# A nanobody against rubrerythrin, edit by edit

A tryptophan stood out on the helical face of this rubrerythrin from Alteromonadales, its broad ring set among acidic side chains and small nonpolar patches. A nanobody modelled against that face was edited in steps, and each variant was compared with the best design so far, called the reference. All structures and effects on binding were computed, not measured.

Target: MRFESARDALKHAKEFHQKLVVFYQKLAKDENIPRTQLLLEYMISEEKKLAESLTHYEKNTPSGVLDTWLQYANDQEILKLPIVKNHPSTQSMDDILELSMQMSDELIAVYQVVAEQVDEHKVKDIFNNLADMQWQKQKRISMNFDRFMDI

Starting nanobody: EVQLVESGGGVVQPGGSLRLSCAASGFTISDYAMYWYRQAAGIERELIAAIYSNGIIQYVDSVKGRFTISRDNSENTMYLQMNSLRAEDTGLYYCARLRYGFGFYYPDSSSVRSWGQGTLVTVSS

Co-folded model of the target and the binder:
């Protein structure tokens, strides 16, 4: 996945969150352990909220601002959002949490790269705010993980 | 079993170069975010570099432009090329894979899945 503009980065981030919703819904449908179902439904809700926030930025930021070109990727390197995995290896709550943390770290890194490349202050602030929002989500998931591990 | 083995440390003069290696077994490094930490005497380990599964690379400001992280997926090995070394770069260098936490962005809340043994880098005038 390659980003040519800040708008492209937002669009791909939104699509990533939408794919995560579908992925976690599939895991929840097949999950028999109630505490794991609760974790997954919490994660689905958080991913939906993040997708809505990205839509808000896309709609409420002037078009010329978001069309800033990014010189991150050349023809030999591709900036990629975290890939949603379909592997059954995510059967435990520990595995689900580790996957979520890794994907969150990778997405935050994407936002930070965009913020570093742009000179436009409004765009830089948007992507720094998105990184903070992603961090706050993962912090909430981490805190709730301990509660879900209670029998 | 997840194992990480660091190597390539040594004694070097200021301005010199070293290349560190982190050989991984028990998992595929390209599937995970991988990190380099360093620890100087008397202080806590400091996150200095990250390479993510999507290929994004990050550094702390103190090493940016001097250090280069990379990986060779065919050898399941991560590298840290260290150039223009300074006395303040002296310390034990560790590679890591995280279990919980936010790695580079918020390292204080991290939980490490695996540490290596560390490799000593000494920069002395």
């Amino acid at each position: 996945m390659r980003f040519e503009s800040a708008r492209d980065a937002l669009k791909h981030a939104k699509e990533f969150h939408q794919k995560l919703v579908v992925f976690y819904q599939k895991l929840a449908k097949d999950e028999n352990i109630p505490r794991t179902q609760l974790l997954l439904e919490y994660m689905i809700s958080e991913e939906k909220k993040l997708a809505e926030s990205l839509t808000h930025y896309e709609k409420n930021t002037p078009s010329g601002v978001l069309d800033t070109w990014l010189q991150y990727a050349n023809d030999q390197e591709i900036l990629k959002l975290p890939i949603v995995k379909n592997h059954p290896s995510t059967q435990s709550m520990d595995d689900i949490l580790e996957l979520s943390m890794q994907m969150s770290d990778e997405l935050i890194a994407v936002y930070q790269v965009v913020a570093e490349q742009v000179d436009e202050h409004k765009v830089k602030d948007i992507f720094n705010n998105l990184a903070d929002m992603q961090w706050q989500k993962q912090k909430r998931i981490s805190m709730n993980f301990d509660r879900f591990m209670d029998i | 079993e997840v194992q990480l083995v660091e190597s390539g440390g040594g004694v070097v003069q200021p301005g010199g170069s070293l290349r560190l290696s982190c050989a991984a077994s028990g998992f595929t490094i390209s599937d995970y975010a991988m990190y380099w930490y360093r620890q100087a005497a008397g202080i806590e380990r400091e996150l200095i570099a990250a390479i993510y599964s999507n290929g994004i690379i990050q550094y702390v400001d103190s090493v940016k432009g001097r250090f280069t992280i990379s990986r060779d997926n065919s050898e399941n090995t991560m590298y840290l090329q260290m150039n223009s070394l300074r006395a303040e770069d002296t310390g034990l260098y560790y590679c890591a894979r995280l279990r919980y936490g936010f790695g580079f962005y918020y390292p204080d809340s991290s939980s490490v899945r695996s540490w290596g043994q560390g490799t000593l880098v000494t920069v002395s005038s």

Numbering runs sequentially along each chain, not by an antibody scheme. In the starting model, the nanobody's CDR3 loop placed Phe102, Tyr105 and Tyr106 around that tryptophan, Trp135, while its Arg97, Arg99 and Arg113 faced target Asp94 and Glu98. CDR2 lay across target Glu106 and Ala109.

## Y106R

The Y106R variant came out level with the starting design in the prediction and was not kept. In CDR3, Tyr106 had hydrogen-bonded to target Asp132 and rested against Trp135. Arginine retained both partners, turning the hydrogen bond into a salt bridge, apparently an even trade.

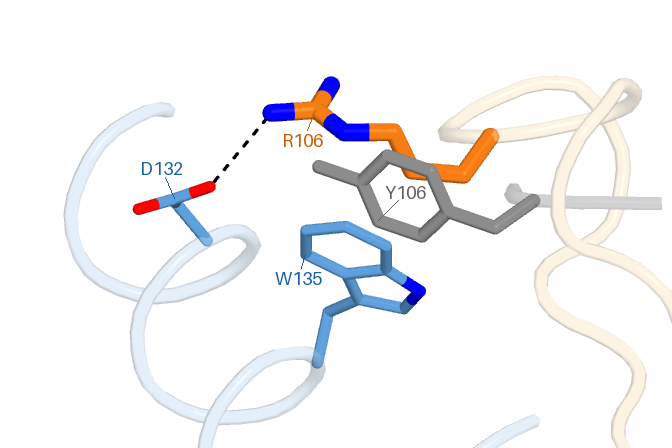
Y106R, with the old side chain in gray, the new one in orange, and target Asp132 and Trp135 in blue. The close-ups each come from a single predicted structure, whose polar contacts are dashed; a bond that most other predictions lack is treated as absent in the text.

## R97F

R97F fell behind in the prediction. Arg97 of CDR3 had formed a salt bridge with target Glu98, and the variant could not be placed reliably. A phenyl ring offers no charge to a carboxylate, which may explain the loss.

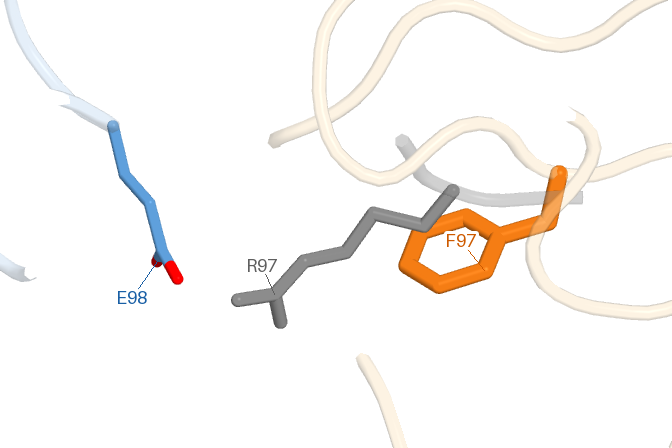
R97F beside target Glu98.

## Y52S

With Y52S, the prediction put the variant far behind. The CDR2 tyrosine had lain across target Asp105, Glu106 and Ala109, whereas serine yielded no dependable pose. Its short side chain probably could not cover that stretch of helix.

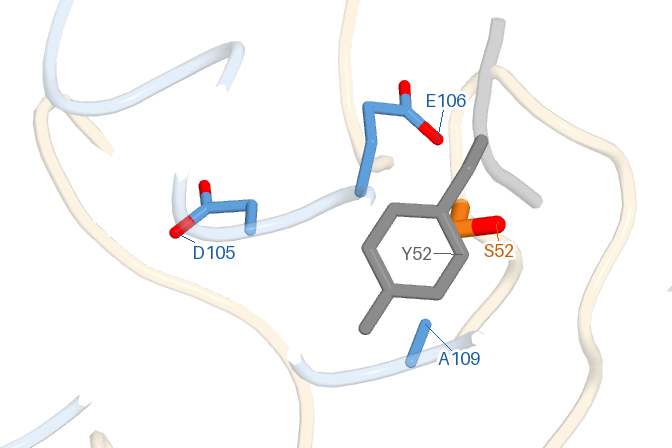
Y52S with target Asp105, Glu106 and Ala109.

## Y52R

Y52R also came out far behind in the prediction. The tyrosine's packing again gave way to an uncertain placement. Although arginine could in principle pair with target Asp105 or Glu106, charge seemed a poor substitute for the ring.

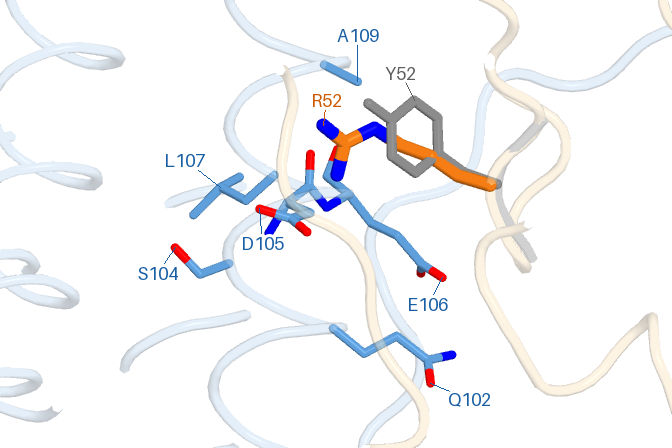
Y52R laid onto the earlier design's pose, near target Gln102, Asp105, Glu106 and Ala109.

## R113Q

The prediction placed R113Q behind the reference. Arg113 of CDR3 had paired with target Glu98, but neutral glutamine found no lasting partner. A new backbone hydrogen bond between binder Phe102 and target Asp105 apparently did not repay the lost salt bridge.

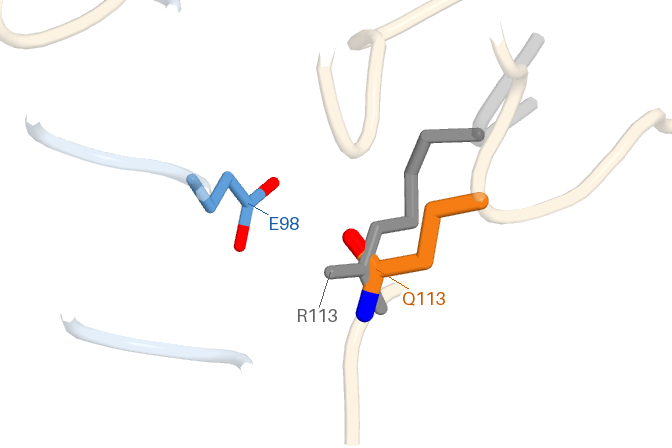
R113Q beside target Glu98.

## N54G

N54G came out ahead in the prediction and became the reference. In CDR2, Asn54 had hydrogen-bonded to the backbone of target Lys80 and leaned on Lys80 and Glu106. Glycine merely brushed this region, but binder Ile56 gained packing against target Ile78, as did binder Phe102 against target Ile108. A smaller, more flexible residue may have let the nanobody settle onto these nonpolar surfaces.

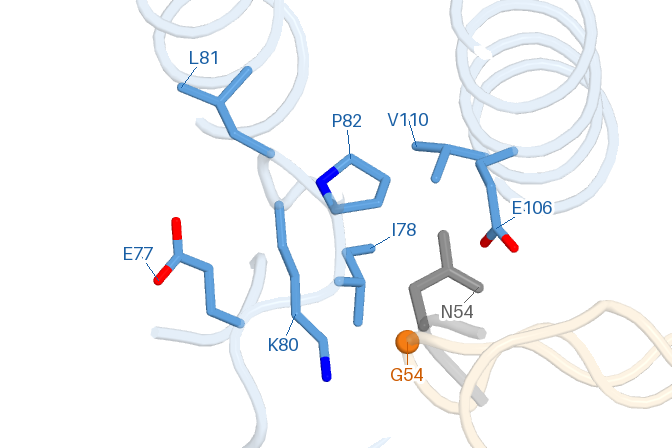
N54G near target Glu77, Ile78, Lys80 and Glu106.

## F104I

F104I landed far behind the new reference in the prediction. Phe104 of CDR3 had made no persistent contact with the target, yet the variant lacked a trustworthy pose. The contacts did not explain this, though the ring may have supported the loop's shape.

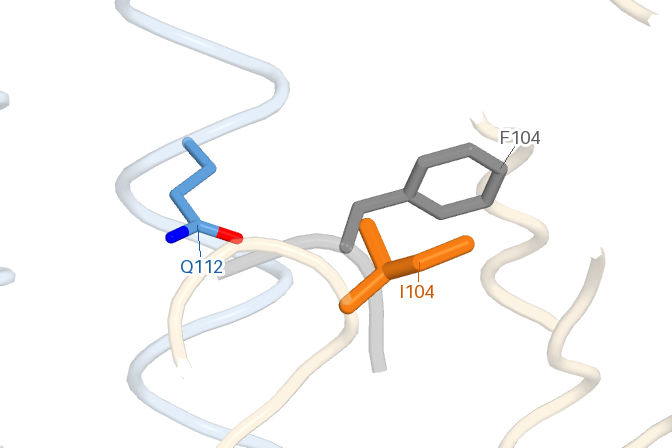
F104I near target Gln112.

## F102P

The F102P variant finished behind in the prediction. Phe102 of CDR3 had touched target Ser104, Ile108, Trp135 and Gln138, of which proline kept only Trp135. Binder Tyr35 also lost its hydrogen bond to target Asp105. Proline probably filled too little of the space and may have constrained the loop.

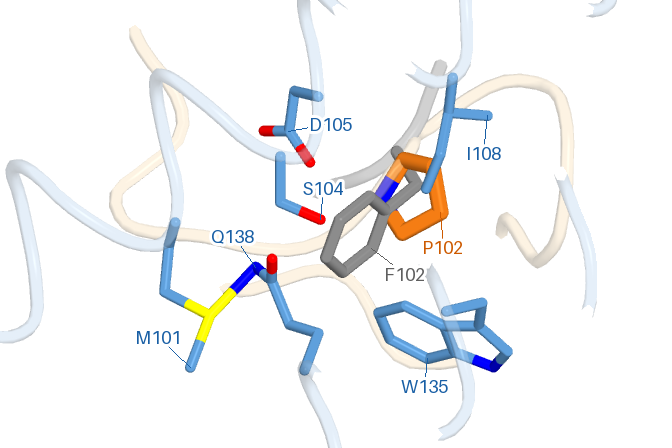
F102P among target Ser104, Asp105, Ile108, Trp135 and Gln138.

## Y106R again

Made on the reference carrying N54G, Y106R came out ahead in the prediction and was kept. Here the binder's tyrosine had both packed against and hydrogen-bonded to target Trp135. Arginine kept only the packing, and binder Ile56 lost contact with target Ala109. These changes did not account for the gain, although a positive charge may have suited the acidic surroundings. The edit's value depended on the design that received it.

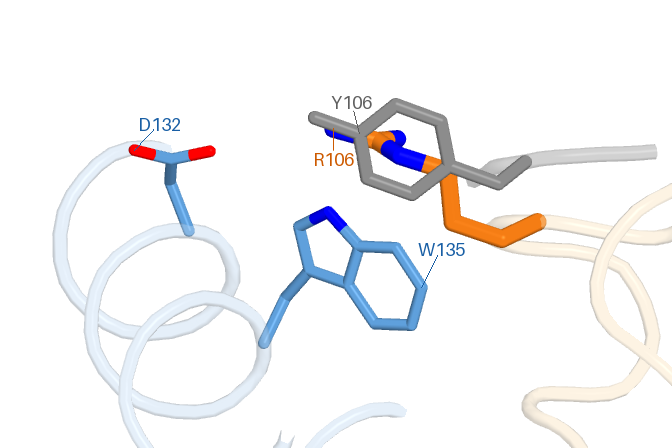
Y106R with target Asp132 and Trp135.

## Y35F + I56L

Y35F + I56L drew level in the prediction, leaving the reference unchanged. Removing the hydroxyl of CDR1 Tyr35 removed its hydrogen bond to target Asp105. In CDR2, Leu56 met target Ala109, Val110 and Val113, where isoleucine had met Ile78 and Val110. Binder Tyr100 also gained target Leu97, while binder Phe102 lost Ser104. Gains and losses may have cancelled, but neither edit was tested alone.

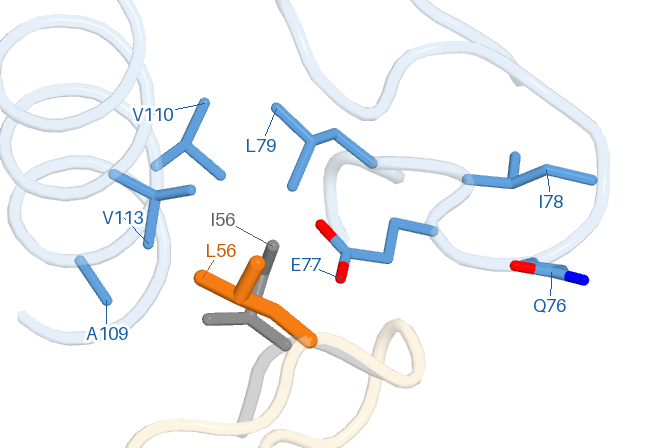
I56L with target Ile78, Ala109, Val110 and Val113.

## I57T + S111G

The pair I57T + S111G moved ahead in the prediction, and both edits joined the reference. Neither original residue had held a steady contact. Afterwards, Thr57 in CDR2 grazed target Val113, and Gly111 in CDR3 still had no regular partner. Elsewhere, binder Ile56 regained target Ala109, and binder Tyr105 gained a hydrogen bond to target Asp132. The benefit was probably indirect and could not be assigned to either edit.

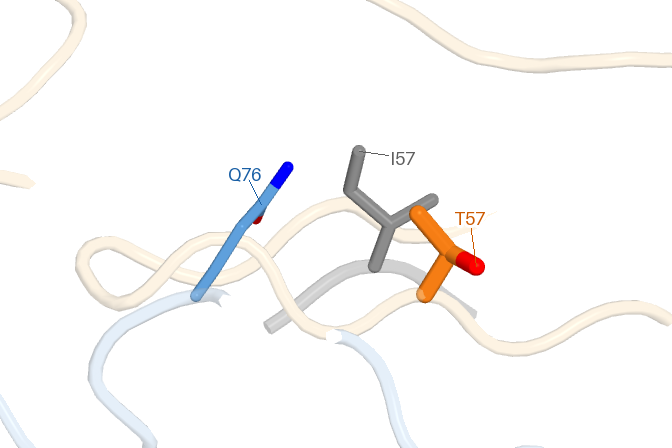
I57T near target Gln76.

## Y100S + F102Y

Y100S + F102Y dropped far behind in the prediction. Binder Tyr100 had covered target Met101, Phe148 and Ile151, but serine reached only Met101. Binder Phe102 had nestled among target Ile108, Trp135, Gln138 and Ile151, whereas tyrosine only skimmed Asp105. Binder Ala33 lost its backbone hydrogen bond to target Glu106, and binder Arg99 its salt bridge to Glu98. Reduced nonpolar packing was a likely cause, with each edit's share unknown.

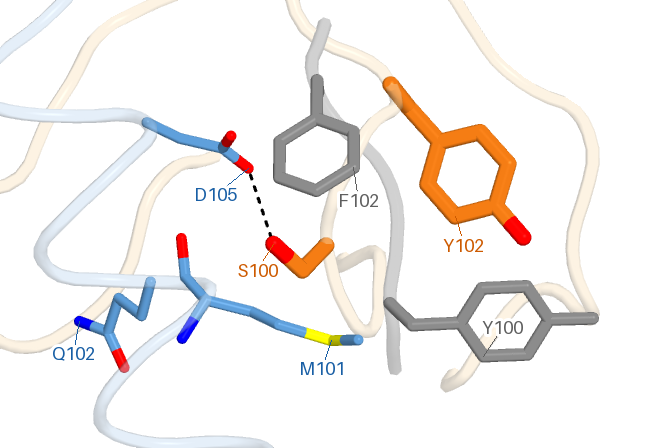
Y100S + F102Y, with the old binder laid onto the new pose, near target Met101, Gln102 and Asp105.

## Y52L

The prediction left Y52L far behind. Where the binder's tyrosine had spanned target Asp105, Glu106 and Ala109, leucine gave no convincing pose. Small polar, charged and aliphatic replacements had now fared alike, suggesting a need for a flat aromatic surface.

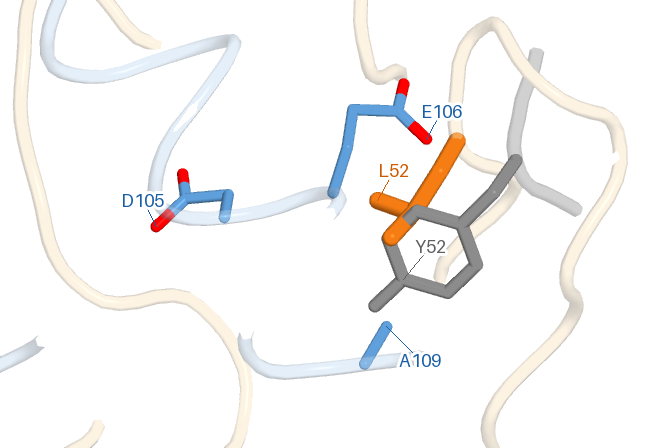
Y52L with target Asp105, Glu106 and Ala109.

## G54N

The reversion G54N came out behind in the prediction. In place of glycine's glancing contacts, asparagine hydrogen-bonded to the backbone of target Ile78, and the nanobody shifted. Contacts appeared, including a salt bridge from binder Arg97 to target Glu98, but binder Ala33 and Phe102 lost target Glu106 and Ile108, respectively. Both directions of this edit suggested that asparagine's hydrogen bond came at a cost to the wider fit.

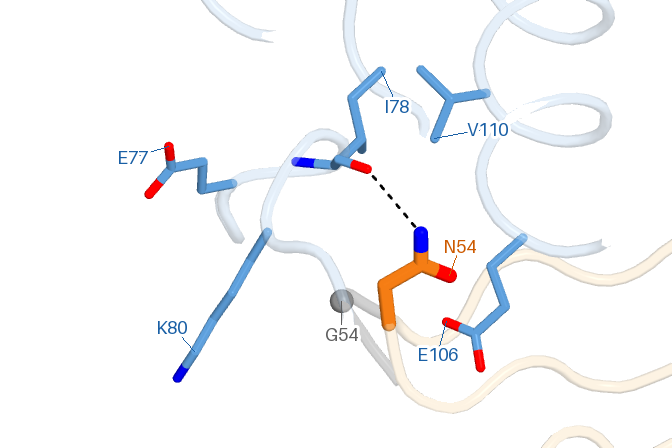
G54N near target Glu77, Ile78, Lys80 and Glu106.

## Y100H + Y105P

Together, Y100H + Y105P ended far behind in the prediction. In CDR3, His100 kept target Met101 but lost Phe148 and Ile151. Binder Tyr105 had lain against target Ile108, Gln112, Ala131 and Trp135 while hydrogen-bonding to Asp132, and proline maintained none of this. Contacts elsewhere were both gained and lost. The missing aromatic packing plausibly dominated, though either edit could have been responsible.

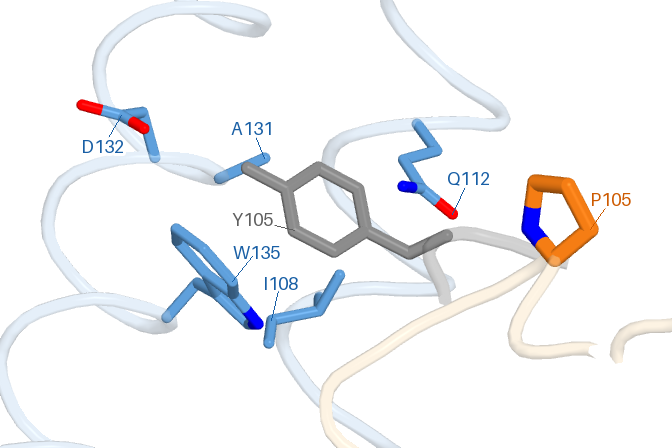
Y105P with target Ile108, Gln112, Ala131, Asp132 and Trp135.

## G101A

G101A, the addition of a single methyl group, came out far behind in the prediction. At this CDR3 position, glycine and alanine both only grazed target Met101 and Asp105, and binder Arg97 and Arg106 even gained salt bridges. The contacts therefore offered no explanation. The loop may have needed a backbone conformation that glycine adopts more readily.

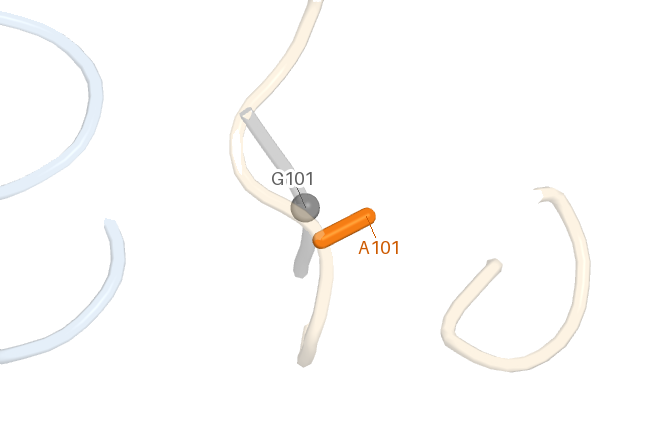
G101A, with no target residue close enough to be drawn.

## G101A + F104I

The prediction also put G101A + F104I far behind. Binder Ala101 made a backbone hydrogen bond to target Asp105, which glycine had only brushed, while Ile104, like the phenylalanine before it, scarcely reached target Gln112. Other polar contacts formed, but binder Ala33, Ile56 and Tyr105 lost target Glu106, Ala109 and Ile108, respectively. Each edit had already fallen far behind alone, and combining them brought no rescue.

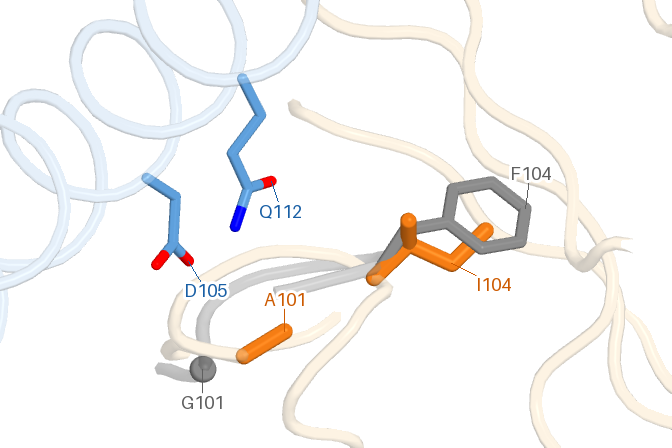
G101A + F104I with target Asp105 and Gln112.

## The resulting design

The best design carried N54G + I57T + Y106R + S111G. It came out far ahead of the start in the prediction, with a confidently modelled interface.

Final nanobody: EVQLVESGGGVVQPGGSLRLSCAASGFTISDYAMYWYRQAAGIERELIAAIYSGGITQYVDSVKGRFTISRDNSENTMYLQMNSLRAEDTGLYYCARLRYGFGFYRPDSSGVRSWGQGTLVTVSS

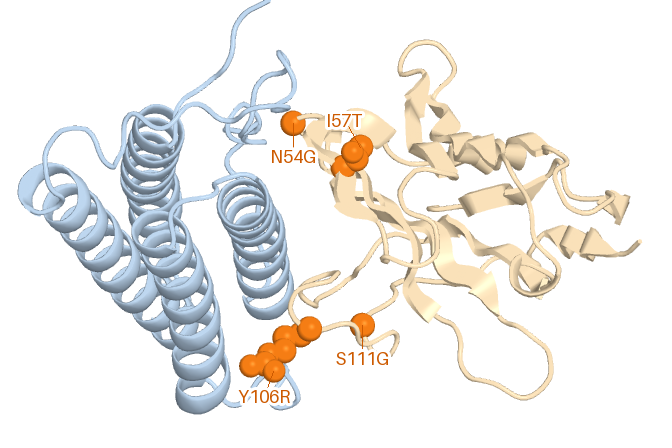
The whole final complex, with the target in pale blue, the binder in pale orange and the side chains that differ from the start as orange spheres.

## What this target wants

The predictions favored an aromatic core. Binder Tyr52 covered the target helix from Asp105 to Ala109, binder Phe102 and Tyr105 shared target Ile108 and Trp135, and binder Tyr100 met target Met101, Phe148 and Ile151. The evidence was firmest for Tyr52, while Tyr100 and Tyr105 were changed only in paired edits.

Around this core, the predictions favored arginine. Binder Arg99 and Arg113 paired with the target's acidic patch at Asp94 and Glu98, binder Arg97 was preferred to phenylalanine, and binder Arg106 lay against target Trp135. Binder Ala33 and Ser53 supplied hydrogen bonds to target Glu106.

Glycine was preferred at binder positions 54 and 101, and phenylalanine at 104, despite little direct contact, and Thr57 and Gly111 were favored as a pair. The predictions argued against shrinking the core rings, neutralizing the arginines facing target Glu98, putting proline into the contacting part of CDR3, or giving up a loop glycine for an extra hydrogen bond.